Nanobody variants against a hydrogenase maturation protease

Target, a hydrogenase maturation protease from Sulfolobaceae: MDLTGPPTLAALGYLYQGDYSIPLRAMEELRREGLEVLDLSLGAFKAASLLQHVSPSILVILTAERRGKRELRLYRPGGVVSPFSTWMEISTSVKAYYMDVDTFLKVSRSLGVLPDLTLVLECEVERDEGMELSQWGKECLRMMKEKAMELLRDTSVISTTPLRDLE

Starting nanobody, numbered sequentially rather than by an antibody scheme: QVQLVESGGGMVQPGGSLRLSCAASGFDFRYYYMSWVRRAPGKGPEWVSTISGITGTTDYADSVKGRFTISRDNAKNTLYLQMNSLKPEDTALYYCAKGGEGGDGNYDYWGQGTQVTVSS

Predicted starting complex, target first:
């Protein structure tokens, strides 16, 4: 509980896929300012090992996903629909270097490495290919960096942050 | 405001040891890479070592590997450099810096330095 590591920023994203790269760009820019941001995009085993080693008291995941509404979202991982589906996803994810946000959260929870106090800060994806961000993606990147720093200074909002079920 | 205050320098014979300290304030020390950088007489800055705040991962310049050990105490907001097997070429003004090699080596905040002199 209080003896775990500090609140921690981490990024889950993908280069060369347009706005899906927002979290990795945010990570790079924050690192240039000297701030440590964990990279969760290097495969399920590496991510799980890193989370287990760090054991953050609060984890803030910077990510991007297509949900159909242009916004920067903040939520907590909610319930999982099917435990059997999660086991199949673990099996497949061992062979893959990337996974969508919901799959990452389900797998990490099943492995016991996802902190109970996890916040997901998520940009909507509009452009999903190429090296360039959409105009929305550029604005969301700026907002994501600002919100991430705000959350590190004050995590009290976690108590009122809505749950979002994992599919 | 960011403040970094180095101490622990001095004069030592070749083969000797020194332990440098850096007291940090004005920022949340826990979240940042921290580095040691040195400047020898007549030379530009040379990166020595970096340590991450969260993972504790360390990295060293080839010239000091095996002889120097970087560490930190996040509860005391203090960075350390244990320097063993010192050589005359380690003579330099040693600075504590906020950020690291992974942070692009662009150090916006430095201390005033502590002098290390290695001579027989």

None of these binders has been made or tested, so every structure and outcome is a computed prediction.

1. What does T55E do, given that the binder's Thr55, in CDR2, hydrogen-bonds to target Glu36? Prediction: The modelled interface improves, and this variant becomes the best design so far. Glu55 has backbone hydrogen bonds with target Glu36 and His53 and rests against Leu50. Its longer reach probably outweighs the cost of bringing two negative charges together.

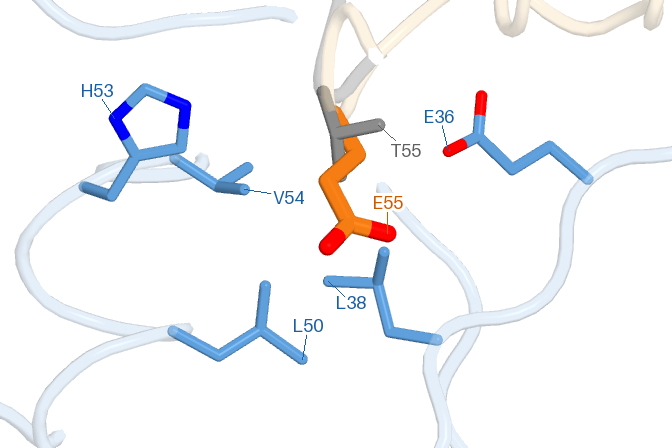
T55E near target Glu36, Leu50 and His53, with the old side chain gray, the new one orange and target residues blue. Throughout, dashed lines are the polar contacts of just the one model drawn; a bond that most other predictions lack is treated as absent in the text.

2. How does Y31L + S52G + E55T fare? The binder's Tyr31, in CDR1, touches target Pro6 and Leu152 and bonds to the Pro7 and Glu36 backbones. Binder Ser52 grazes Glu36, and Glu55 has the contacts just described. Prediction: The modelled interface improves, and all three replacements carry forward. Leu31 keeps the tyrosine's contacts except the Pro7 bond, Gly52 stays marginal, and Thr55 again bonds to Glu36. Leucine may suit this nonpolar patch, but no replacement can be credited separately.

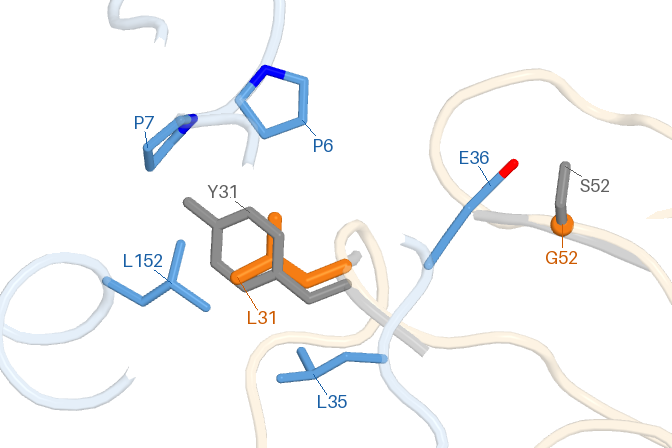
Y31L + S52G beside target Pro6, Pro7, Glu36 and Leu152.

3. What follows from Y32T + G99Y? The binder's Tyr32 lies against target Gly34 and Leu35, while its Gly99, in CDR3, just reaches Gly34. Prediction: The modelled interface deteriorates sharply, and the variant is dropped. No reliable binding position emerges, so there are no new contacts to read. Losing the ring at 32, adding bulk at 99, or both could be responsible.

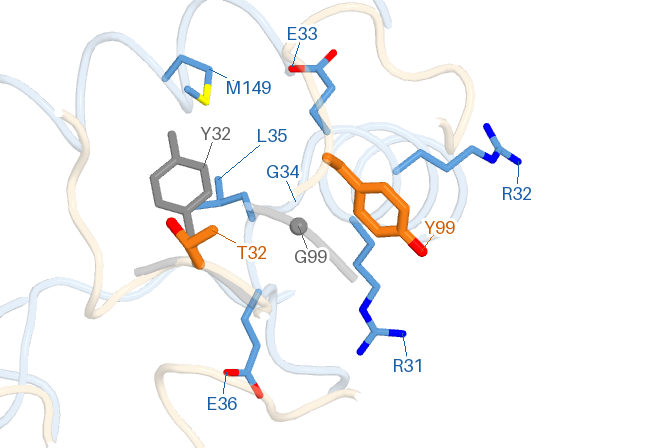
Y32T + G99Y with target Gly34, Leu35 and their neighbours.

4. Does D28T + G103E matter, when neither the binder's Asp28 in CDR1 nor its Gly103 in CDR3 has a lasting contact? Prediction: The modelled interface is essentially unchanged, so the best design so far stays. Thr28 now meets target Pro6, and binder Arg30 bonds to that proline's backbone, while Glu103 finds no partner. These added contacts seem to count for little.

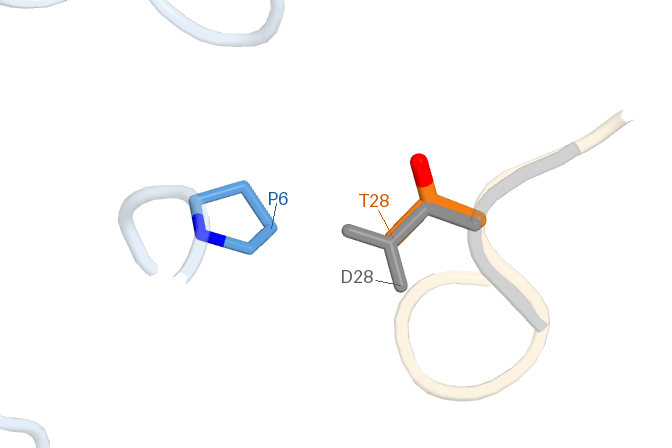
D28T next to target Pro6.

5. What about Y32F + G52Y + G100Q? The binder's Tyr32 covers target Gly34 and Leu35, and its Gly52 and Gly100 lightly brush target Glu36 and Gly34, respectively. Prediction: The modelled interface deteriorates greatly, and nothing is kept. The nanobody cannot be placed with confidence. Since phenylalanine preserves the ring at 32, crowding at the former glycines is a plausible cause, though it is not isolated.

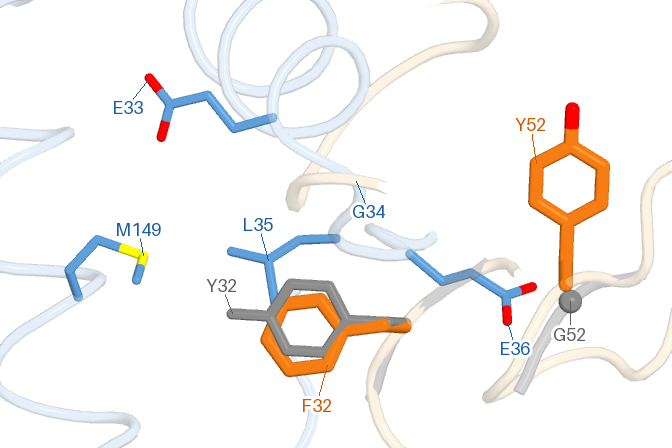
Y32F + G52Y laid onto the earlier design's pose, near target Gly34, Leu35 and Glu36.

6. What comes of T57S + Y107F, where the binder's Thr57 in CDR2 and Tyr107 in CDR3 have no regular target partner? Prediction: The modelled interface holds about level, and the variant is set aside. Ser57 only skims target Glu36, and Phe107 remains unengaged, as might be expected of conservative replacements outside the main contact area.

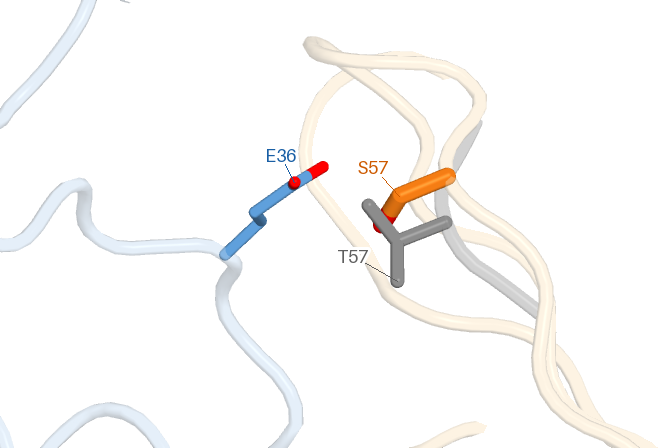
T57S near target Glu36.

7. How does the design respond to Y32M + T55R? The binder's Tyr32 sits on target Gly34 and Leu35, and its Thr55 both touches and hydrogen-bonds to target Glu36. Prediction: A large deterioration of the modelled interface leaves the best design so far in place. No dependable pose is found. Flexible methionine may substitute poorly for the ring, or arginine may be too long despite having a charge that complements Glu36.

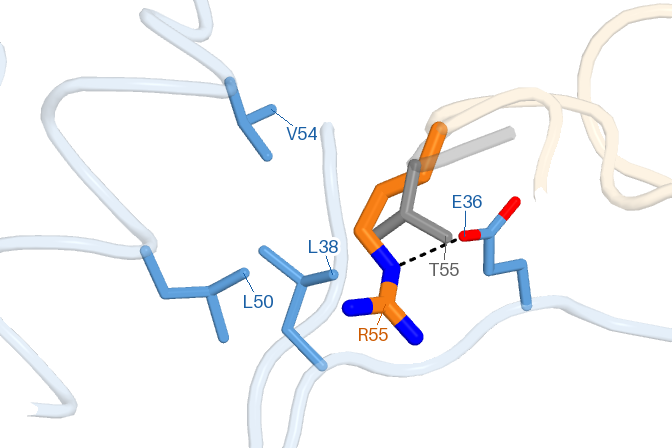
T55R among target Glu36, Leu38, Leu50 and Val54.

8. Where does G52F + I54T lead? In the binder's CDR2, Gly52 hardly meets target Glu36, whereas Ile54 nestles against target Thr8, Glu36 and Val54 and has a backbone hydrogen bond with Glu36. Prediction: The modelled interface deteriorates severely, and the variant is discarded without a trustworthy pose. Both variants with a ring at 52 behave this way, suggesting limited room, although threonine at 54 also removes nonpolar surface.

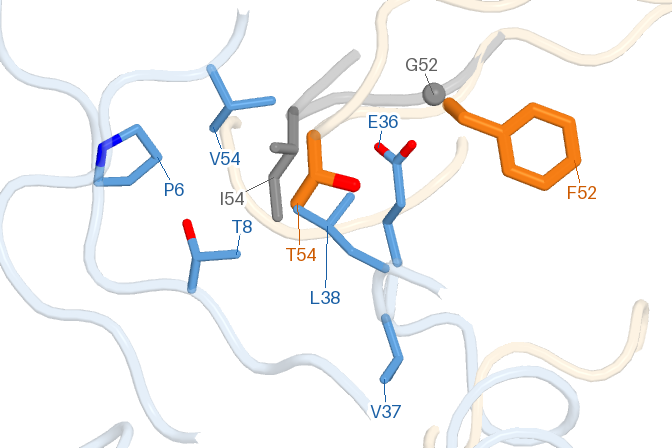
G52F + I54T laid onto the earlier design's pose, near target Thr8, Glu36 and Val54.

9. What is the effect of G53Y + I54N? The binder's Gly53 and Ile54 both have backbone hydrogen bonds with target Glu36, and the isoleucine also contacts target Thr8 and Val54. Prediction: The modelled interface deteriorates steeply, so neither replacement is retained. The binding position is too uncertain to interpret. Polar asparagine may be mismatched with the largely nonpolar site, and tyrosine may strain the loop.

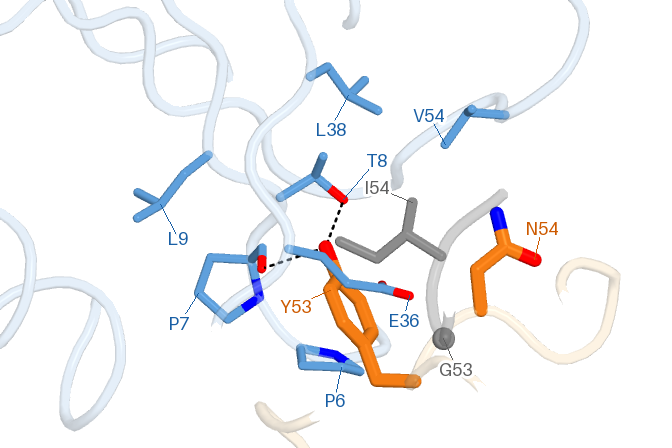
G53Y + I54N with target Pro6, Thr8, Glu36 and Val54.

10. What does T57S + E101Y bring, when neither the binder's Thr57 nor its Glu101, in CDR3, consistently reaches the target? Prediction: The modelled interface improves, making this the best design so far. Tyr101 lies against Glu28 and Arg31 on a target helix and hydrogen-bonds to both, while Ser57 grazes target Glu36. Because T57S also appears in the neutral variant 6, the gain probably comes from tyrosine, which offers both a broad ring and a hydroxyl.

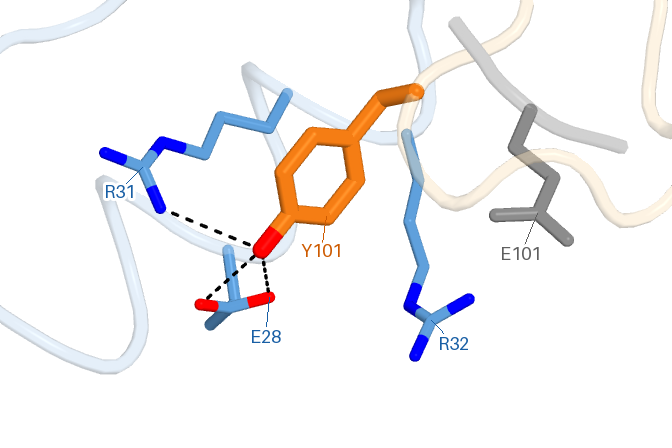
E101Y beside target Glu28, Arg31 and Arg32.

11. How does R30L + L31S + I54H compare? The binder's Arg30 touches target Pro6, its Leu31 touches Pro6 and Leu152, and its Ile54 meets Thr8, Glu36 and Val54. Prediction: The modelled interface deteriorates, and the variant is left behind. Leu30 still reaches Pro6, now joined by binder Asp28, but Ser31 keeps only its backbone bond to Glu36. His54 hydrogen-bonds to Thr8 yet loses Val54. The new polar contact apparently cannot repay the lost nonpolar packing.

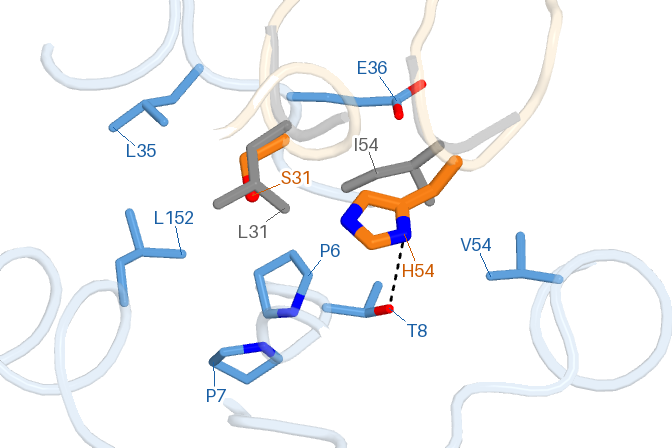
L31S + I54H near target Pro6, Thr8, Val54 and Leu152.

12. What happens with N106W alone, where the binder's Asn106, in CDR3, makes only glancing contact with target Arg32? Prediction: The modelled interface deteriorates, so Asn106 stays. Trp106 finds no stable partner, and binder Tyr101 loses both its hydrogen bond and its packing with target Arg31. The bulky ring probably acts indirectly, by shifting CDR3.

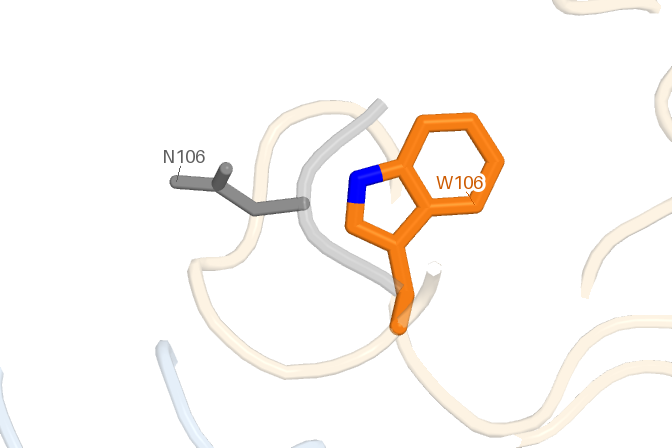
N106W, with the old binder laid onto the new pose and no target residue close enough to draw.

13. And I54L + G103K? The binder's Ile54 rests on target Thr8, Glu36 and Val54, while its Gly103 has no persistent contact. Prediction: The modelled interface improves, and both replacements are kept. Leu54 retains Glu36 and Val54 and trades Thr8 for target Pro6 and Leu38. Binder Tyr33 gains a hydrogen bond to target Arg31 and contact with Gly34, while binder Tyr101 loses its Arg31 bond and Thr55 its backbone bond with Glu36. Lys103 stays unengaged, so a better nonpolar fit at 54 is the likelier explanation, though it is not tested alone.

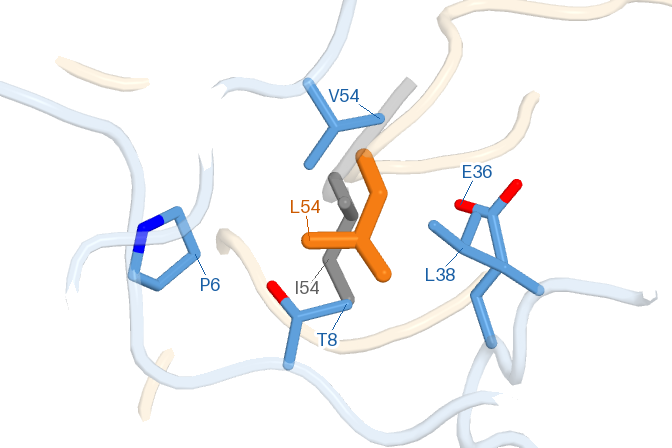
I54L among target Pro6, Thr8, Glu36, Leu38 and Val54.

14. What results from R30G + Y33F + G100R? The binder's Arg30 touches target Pro6, its Tyr33 bonds to target Arg31 and lies along Gly34 to Glu36, and its Gly100 skirts Arg31 to Gly34. Prediction: The modelled interface deteriorates, and the best design so far stands. Gly30 lets go of Pro6, Phe33 and binder Tyr101 lose Arg31, and Arg100 sits close to that same positive residue. Charge repulsion and lost contacts may both contribute.

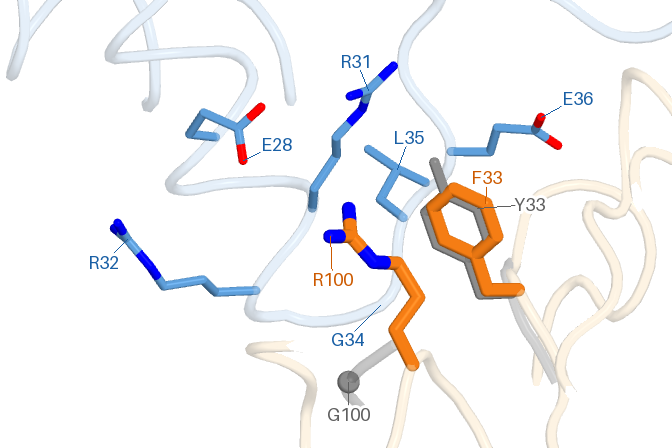
Y33F + G100R near target Arg31, Gly34, Leu35 and Glu36.

15. How does Y32F + Y33F + G100I turn out? Both binder tyrosines lie on target Gly34 and Leu35, Tyr33 also bonds to target Arg31, and binder Gly100 only brushes this stretch. Prediction: The modelled interface deteriorates, and the variant is not adopted. The phenylalanines preserve most of the packing, but the bond from 33 to Arg31 disappears. Ile100 leans on Arg31, while binder Tyr101 loses that contact and its bond to target Glu28. The missing hydroxyl at 33 and a displaced Tyr101 are both plausible causes.

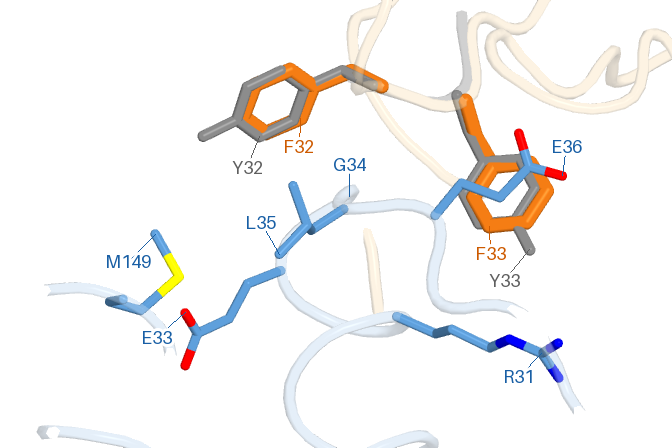
Y32F + Y33F with target Arg31, Gly34, Leu35 and Glu36.

16. What does G53Y do by itself, given the backbone hydrogen bond between the binder's Gly53 and target Glu36? Prediction: The modelled interface deteriorates greatly, so glycine stays. Tyr53 keeps the bond, and binder Thr55 regains a backbone bond with Glu36 but stops packing against it. Binder Tyr33 loses its bond to target Arg31, and Leu54 loses target Pro6. These shifts hardly explain so large an effect; the loop may need a shape that glycine adopts easily.

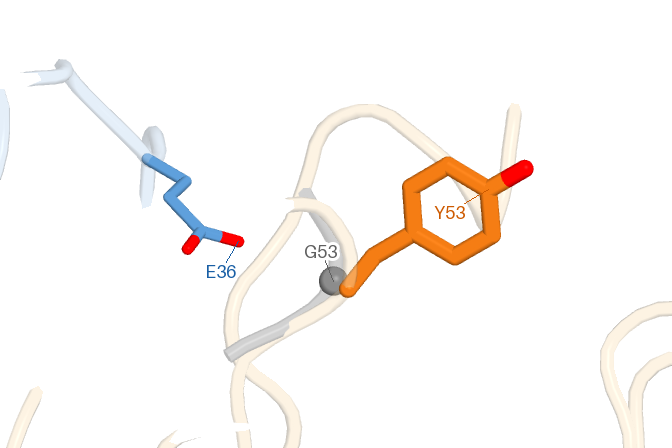
G53Y beside target Glu36.

The best design overall is variant 13, which carries Y31L + S52G + I54L + T57S + E101Y + G103K. Its modelled interface is confidently placed and greatly improved over the start.

Its sequence: QVQLVESGGGMVQPGGSLRLSCAASGFDFRLYYMSWVRRAPGKGPEWVSTIGGLTGSTDYADSVKGRFTISRDNAKNTLYLQMNSLKPEDTALYYCAKGGYGKDGNYDYWGQGTQVTVSS

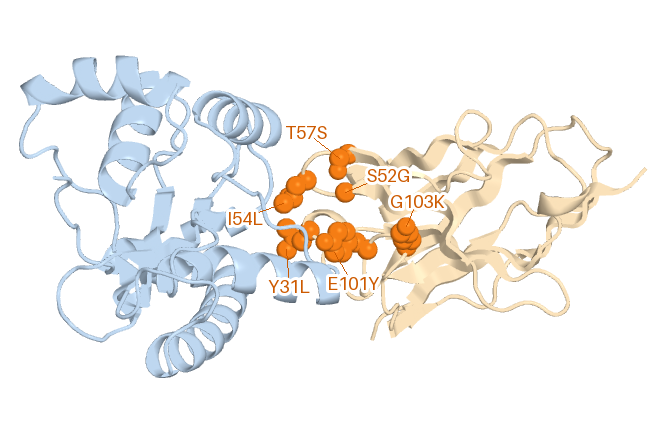
The whole final complex, with the target pale blue, the binder pale orange and side chains that differ from the start as orange spheres.

The predictions favor a binder that holds the target's Gly34 to Glu36 loop through backbone hydrogen bonds at binder positions 31, 33, 53 and 54. Around these, they favor nonpolar side chains: Leu31 against target Pro6 and Leu152, and Leu54 against target Pro6, Leu38 and Val54. The binder's Arg30 adds contact with Pro6, a ring at 32 covers target Gly34 and Leu35, and tyrosines at 33 and 101 hydrogen-bond to target Arg31 and Glu28, respectively. Binder position 55 suits a hydrogen-bonding residue: threonine is in the best design, although glutamate does better in the only direct comparison.

The predictions disfavor tyrosine in place of binder Gly53 and tryptophan at 106. With less certainty, because the replacements come in groups, they also argue against bulk at binder positions 52, 99 and 100, polar side chains at 31 and 54, and removing the ring at 32 or the hydroxyl at 33.